Mutating a nanobody against a Micrococcaceae DM13 domain

The surface this nanobody covered in the models was a patch of strands, connecting loops and a short helix on a DM13 domain-containing protein from Micrococcaceae. Nothing was measured in a lab: the structures were predicted, and each effect was judged by how the modelled interface scored.

The target sequence: MSATMQGTFQSLADATTGTATLEVNESGAVLQLEDMSTGPGKDLRVMLSPGTLAARAGGELEVSSTKMIEIGPFRAGATQRFVMDSQMWTAMEEPVRSVLIYDYSAKNTRGAAALSDQK

The starting nanobody: QVQLVESGGGLVQVGGSLRLSCVVSGSFFRVLNVGWYRQAPGKRREMVADIKSDGSTKYAGSVKGRFTISRDNAKKTSYLQMNNVKPEDTGVYYCRLWGPLEYWGQGTQVTVSS

Predicted starting complex, target first:
């Protein structure tokens, strides 16, 4: 038995597209990224965040938290999977609410997917 | 899909004891952290205790030494043993599951009378 959360990437600092699916099961969790694209960069990472996406005055989206946990390097393309165990969640003090594509070189978030229950 | 049902609340005299239970429907209880929170009227909900998936525990200073949190993964249940209760322990107590996901229960009222 498992629980599934999904989100579609919204562009923040750079055009970013794709989807994220986070599946939780008895062993831990799997994050799957699909159809991912963003601009070129040498040090892009996939992060989990307790932040949500919210519009600022003026309509610009931002992630509501600066906290993040790196889970691995980002690669654009059809599919990328990250397997995680429950000790990762023990290190987090808050639940996962979004997935970020973080650019270490620019020190900003290129795009983010807010996770919600499937359907 | 996941439901949390708290029980065991009620009226208790100052200095008494009460045991709260949080029963979870769903198969991934073992991979989630459990927390107990409380909210008195007009105040913010505050952490009381948590017990993580690895068994480690943390308590608010106001309850340390008096309350004990535990979990039973086979029963998908967390317990909050409240001993030597004080008037300031009055409030609605909520069970929280968190980790990759977050779920809250509906809460159970605890009222401490003198």
């Amino acid at each position: 038995m498992s629980a599934t959360m999904q989100g579609t990437f919204q562009s923040l600092a750079d055009a970013t597209t794709g989807t994220a699916t986070l599946e939780v099961n008895e062993s831990g969790a799997v994050l799957q990224l699909e159809d991912m694209s963003t601009g070129p960069g040498k040090d892009l990472r996939v992060m989990l965040s307790p932040g949500t996406l919210a519009a600022r005055a003026g309509g610009e989206l931002e992630v509501s938290s600066t906290k993040m946990i790196e889970i691995g390097p980002f690669r654009a393309g059809a599919t990328q999977r990250f397997v995680m165990d429950s000790q990762m969640w023990t290190a987090m003090e808050e639940p996962v609410r979004s997935v970020l594509i973080y650019d270490y070189s620019a020190k900003n978030t290129r795009g983010a997917a807010a996770l919600s229950d499937q359907k | 899909q996941v439901q949390l049902v708290e029980s065991g609340g009620g009226l208790v005299q100052v200095g008494g004891s009460l045991r709260l239970s949080c029963v979870v429907s769903g198969s991934f209880f073992r991979v989630l952290n459990v927390g107990w929170y409380r909210q008195a009227p007009g105040k913010r909900r505050e952490m009381v205790a948590d017990i993580k998936s690895d068994g480690s525990t943390k308590y608010a200073g106001s309850v340390k030494g008096r309350f004990t949190i535990s979990r039973d993964n086979a029963k998908k249940t967390s317990y909050l043993q409240m001993n030597n209760v004080k008037p300031e322990d009055t409030g609605v107590y909520y069970c929280r599951l968190w980790g990759p996901l977050e779920y809250w229960g509906q809460g159970t009222q605890v009222t401490v009378s003198s």

Numbering runs sequentially along each chain and follows no antibody scheme. Each mutant was made from the running best, initially the starting nanobody, which could not be placed reliably on the target.

The first mutant combined F28M in CDR1 with P100L and E102P in CDR3, and it scored below the start. Neither design had a dependable pose, so there were no contacts to compare, and no single mutation could be blamed.

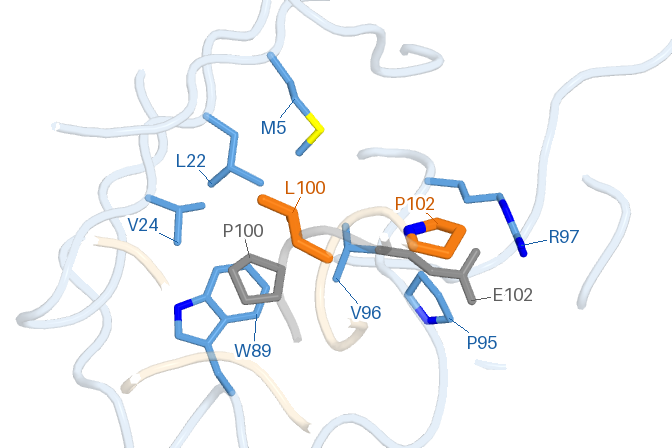
P100L and E102P are shown near target L22, V24, W89 and P95, with old side chains gray, new ones orange and target residues blue. Each close-up shows one of several predicted models, with close polar atoms joined by dashes; the description keeps to bonds found in a majority of the models.

P100K alone was predicted to be harmful. It replaced a rigid CDR3 proline with a flexible, positively charged lysine, but the placement stayed uncertain and gave no clue as to which property mattered.

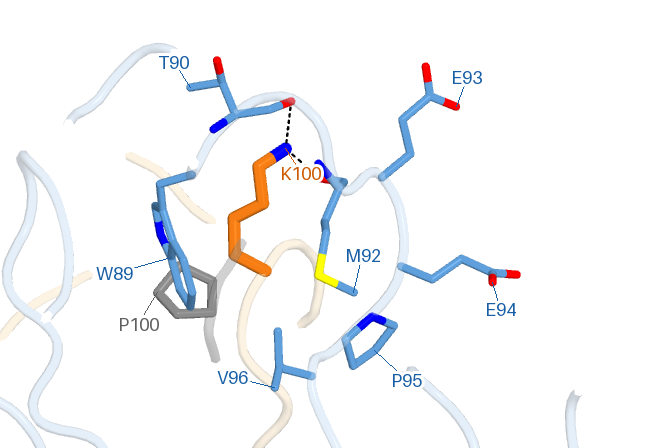
P100K is shown with target W89, E93, P95 and V96.

With S27G in CDR1 and G99T and L101D in CDR3, the modelled interface deteriorated. These mutations altered backbone freedom in both loops and exchanged a hydrophobic side chain for an acid. Without a trustworthy pose, the cause remained open.

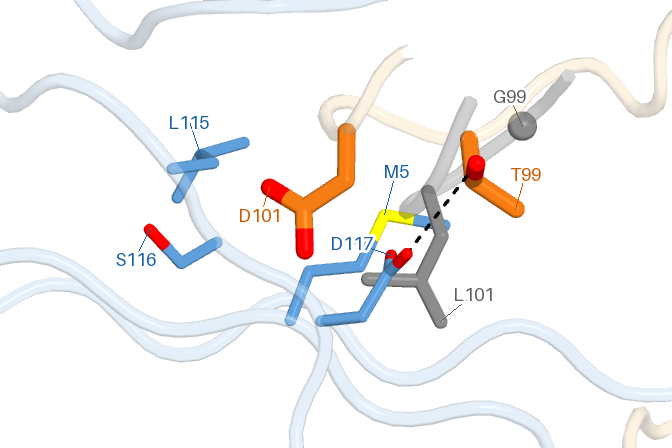
L101D and G99T are shown near target M5, L115, S116 and D117, with the old binder laid onto the new pose.

D54H, in CDR2, was predicted to be harmless, scoring about level with the start. Trading the acid for histidine did not settle the nanobody on the target, and the mutation was not kept.

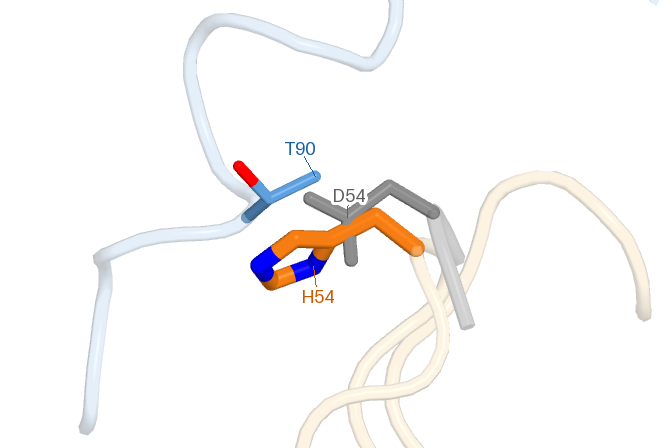
D54H is shown with target T90.

Pairing V31D in CDR1 with Y103I in CDR3 sent computed binding down. The mutant gained a negative charge and lost an aromatic ring, but it offered no reliable contacts to explain the drop.

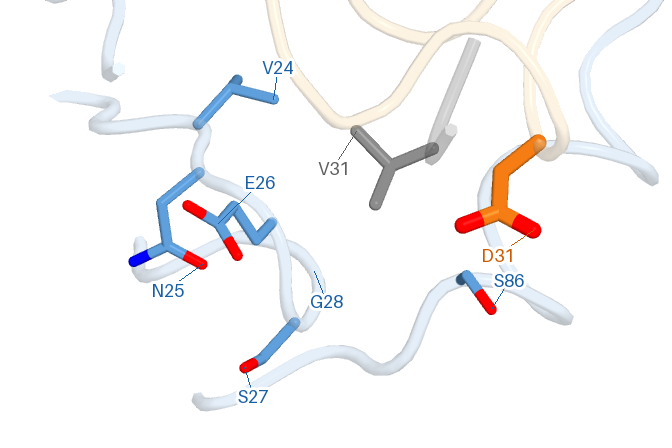
V31D is shown with target V24 through G28 and S86.

S27G in CDR1, together with W98L and P100M in CDR3, left computed binding about unchanged. Losing a large tryptophan had no evident net cost, although that said little while the pose was unresolved. The start remained the running best.

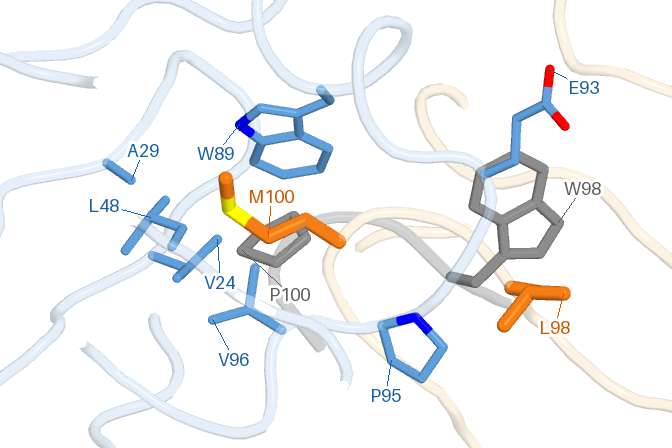
P100M and W98L are shown with target V24, A29, L48, W89 and V96.

G99D, in CDR3, scored below the running best. Glycine allows backbone shapes that other residues adopt less easily, so aspartate may have restricted the loop, but no dependable pose supported that inference.

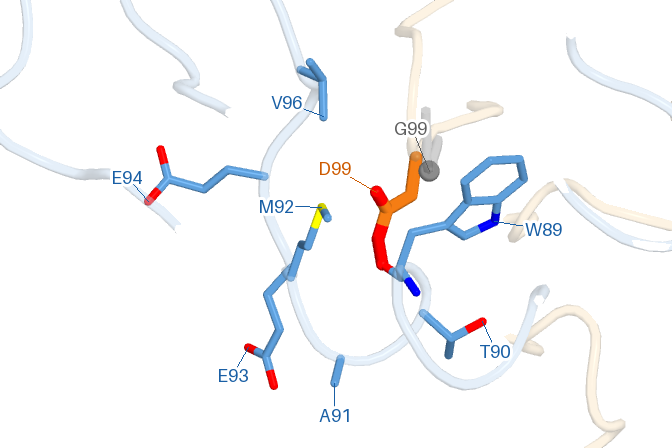
G99D is shown with target W89 through E94 and V96.

With L101F, also in CDR3, the modelled interface improved. The leucine design had no settled position, whereas the new phenylalanine lay against target strand residues A3, T4, M5, L22 and V24. A broad, flat ring probably covered this mostly nonpolar patch better than leucine could. This mutant became the running best.

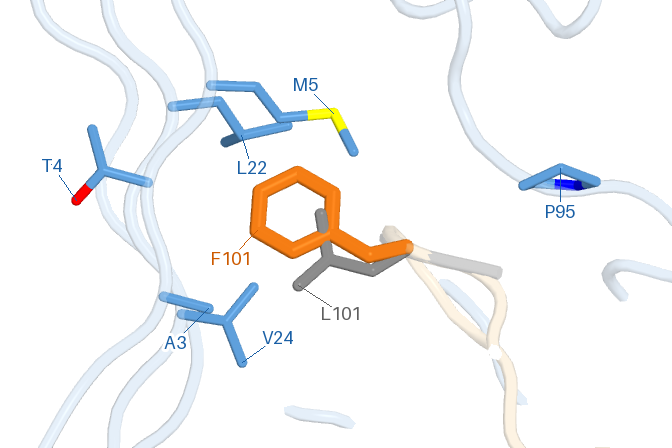
L101F is shown with target A3, T4, M5, L22 and V24.

On that background, V31H in CDR1 was predicted to be harmful. The valine had rested against target E26 and W89, with a hydrogen bond from its backbone to W89. With histidine the pose became uncertain again, perhaps because the larger ring did not fit there.

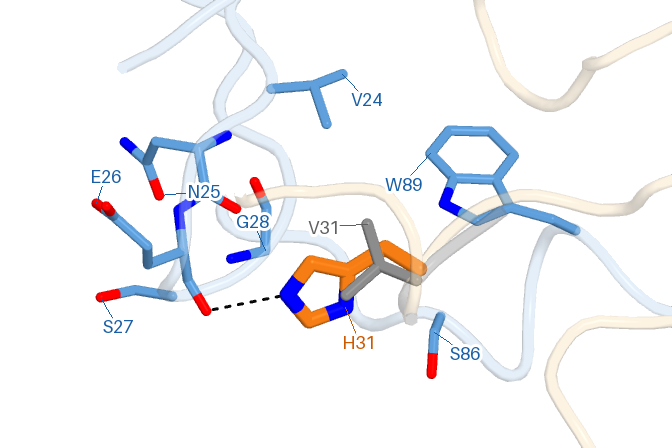
V31H is shown with target V24 through G28, S86 and W89.

Computed binding went down with D50Q in CDR2. The aspartate had made no consistent contact with the target, yet the glutamine mutant could no longer be placed with confidence. The contacts did not explain this result.

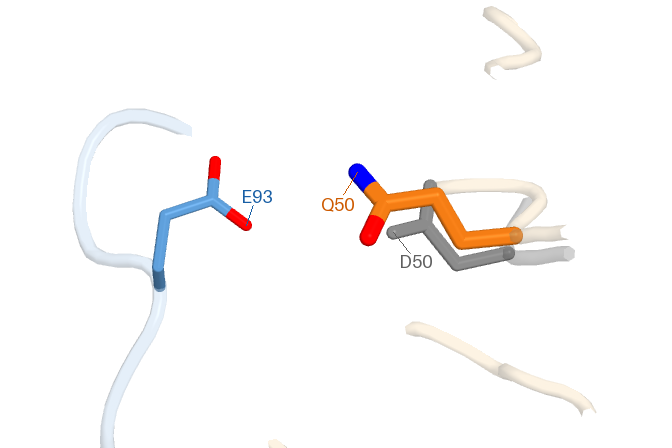
D50Q is shown with target E93.

V31D, this time without Y103I, scored far below the running best. The valine's contacts with target E26 and W89 gave way to an unreliable pose. A plausible reading is that aspartate put a negative charge beside the acidic E26 while taking nonpolar surface away from the tryptophan.

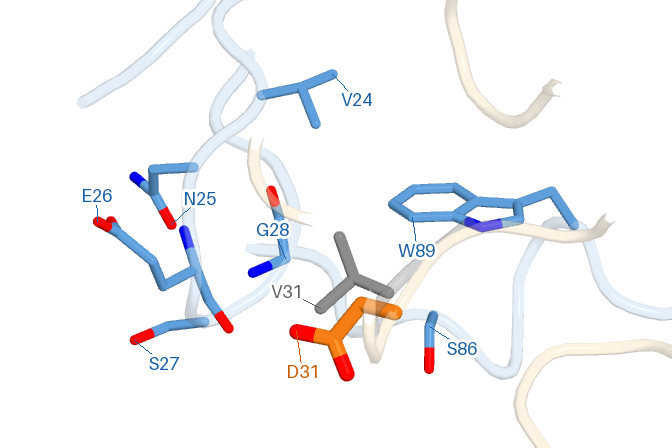
V31D is shown near target E26, S86 and W89, with the mutant laid onto the earlier design's pose.

R30S and L32Y, both in CDR1, were together predicted to be helpful. Binder R30 had hydrogen bonded to the backbone of target E26, a residue the serine only grazed. Binder L32 had just brushed target V24 and W89, while the tyrosine sat firmly against V24.

Nearby, binder V31 gained contact with target S27 and G28 but lost its backbone hydrogen bond to W89. Binder F28 left target A3, and binder K52 left target T90. The tyrosine's packing may have outweighed these losses, though neither mutation was tested alone. Both were carried forward with L101F.

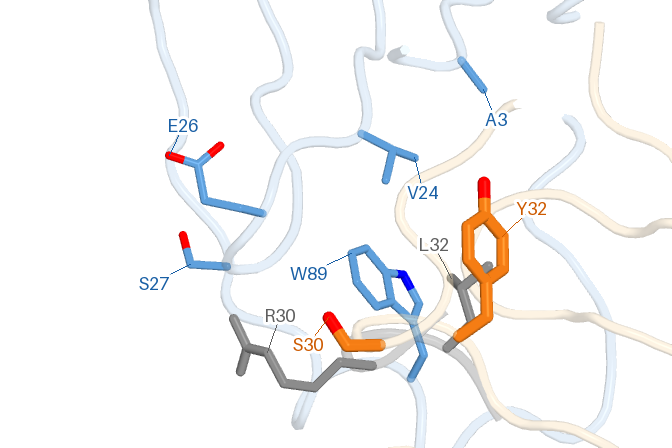
L32Y and R30S are shown with target A3, V24, E26, S27 and W89.

Computed binding went up when V31S and N33P in CDR1 were combined with P100F in CDR3. Binder V31 had leaned on target E26, S27 and G28. The serine stayed against E26, hydrogen bonded to both its side chain and its backbone, and used its own backbone to bond with target E26 and Q87. Binder position 33 stayed peripheral, with asparagine skimming target W89 and T90 and proline only T90.

Binder P100 had touched target L22, V24, W89 and V96. Phenylalanine gave up L22, kept the others and the backbone hydrogen bond with V96, and reached target G28, A29, M84, D85, S86 and M88. The pose also shifted. Binder S27 met target M1 and S2, binder F28 regained target A3, and binder D50 moved away from the like charge of target E93. Binder Y32 lost target V24, and binder S53 lost a hydrogen bond to target S86.

Fuller hydrophobic packing and a small hydrogen bond donor beside the glutamate were both plausible contributors, but their effects could not be separated. All three mutations joined the running best.

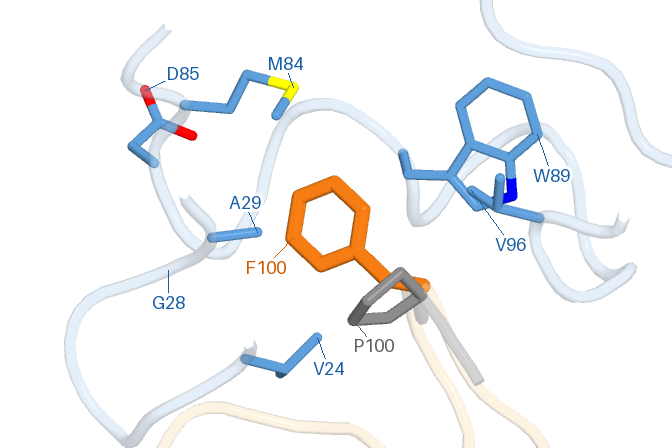
P100F is shown with target V24, G28, A29, M84, D85, W89 and V96.

F28Y, in CDR1, scored far above the running best and was kept. The tyrosine touched the same target residues as the phenylalanine had, namely A3, V24, N25 and E26, so its own contacts did not explain the size of the gain. Elsewhere, binder Y32 recovered target V24, binder P33 settled against target T90, and binder F100 exchanged target G28 for L48. The added hydroxyl may have nudged the loops into a closer fit.

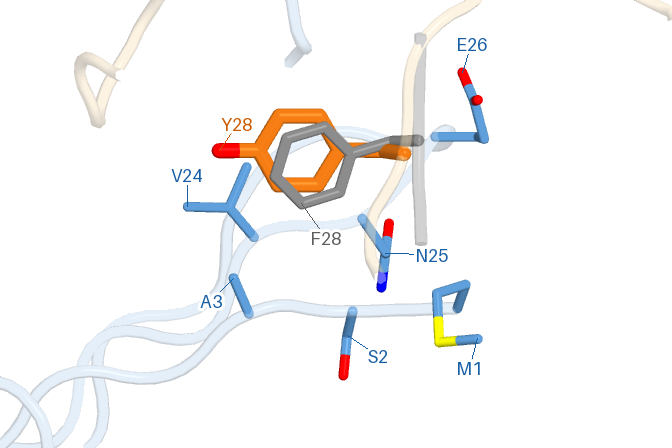
F28Y is shown with target M1, S2, A3, V24, N25 and E26.

With G26L in CDR1, the modelled interface deteriorated sharply. The glycine had made only glancing contact with target M1, and the leucine mutant had no reliable placement. The loop may have needed glycine's flexibility or lacked room for a side chain.

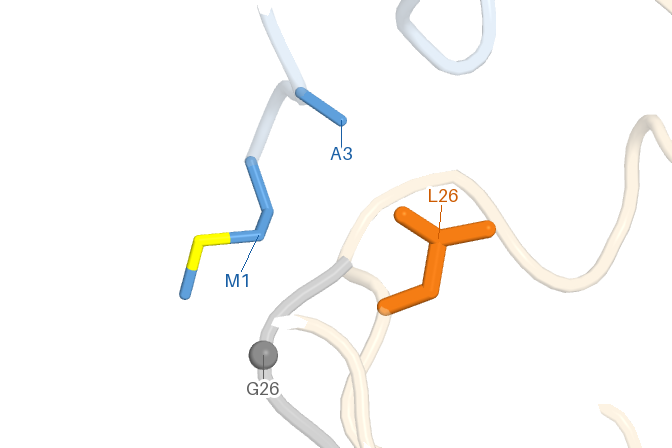
G26L is shown near target M1 and A3, with the mutant laid onto the earlier design's pose.

F29Y, in the same loop, was predicted to be very harmful. The backbone of binder F29 had hydrogen bonded to target E26, whereas the tyrosine made no lasting target contact. Binder S30 and S31 also lost their backbone bonds to E26, and binder Y28 lost target N25. A new contact between binder W98 and target E93 did not compensate. Since F29 had engaged the target through its backbone, its ring probably helped hold CDR1 in a shape that the hydroxyl disturbed.

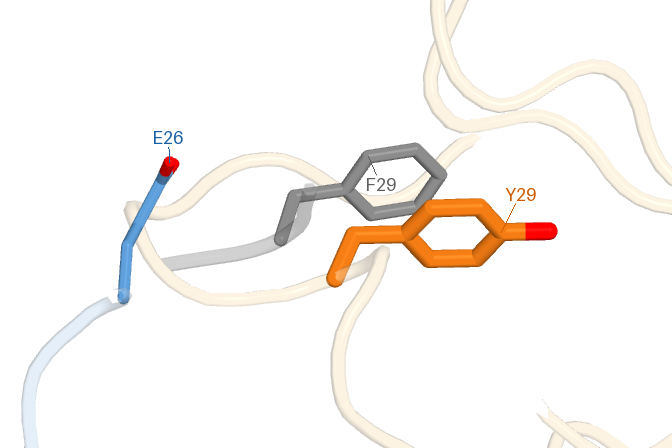
F29Y is shown with target E26.

The best design overall carried F28Y, R30S, V31S, L32Y, N33P, P100F and L101F. It scored far above the start, and its interface was predicted with confidence.

Its sequence: QVQLVESGGGLVQVGGSLRLSCVVSGSYFSSYPVGWYRQAPGKRREMVADIKSDGSTKYAGSVKGRFTISRDNAKKTSYLQMNNVKPEDTGVYYCRLWGFFEYWGQGTQVTVSS

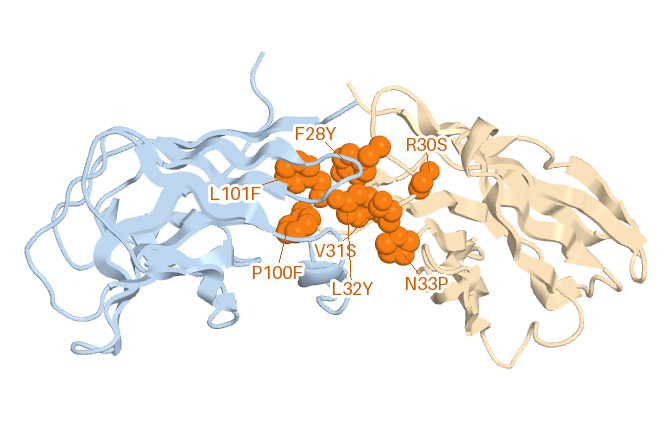
The whole final complex is shown with the target pale blue, the binder pale orange and side chains that differ from the start as orange spheres.

For this target, the predictions favored aromatic rings at binder positions 100 and 101. F101, helpful on its own, covered the strand patch around target M5, L22 and V24. F100, introduced with other mutations, sat among target V24, L48, M84, M88 and W89 and paired its backbone with V96. Beside them, binder R96 hydrogen bonded to the backbone of target E93, and binder E102 lay against target P95.

In CDR1, the predictions favored tyrosine over phenylalanine at 28, and a backbone at 29 to 31 positioned to hydrogen bond with target E26. The best design added a small polar serine at 31, a tyrosine at 32 that touched target V24 and S86 and bonded to the backbone of N25 and G28, and a proline at 33 against target T90. The binder substitutions they argued against were leucine at 26, tyrosine at 29, histidine and especially aspartate at 31, and glutamine at 50. With less structural support, they also disfavored aspartate at 99 and lysine at 100.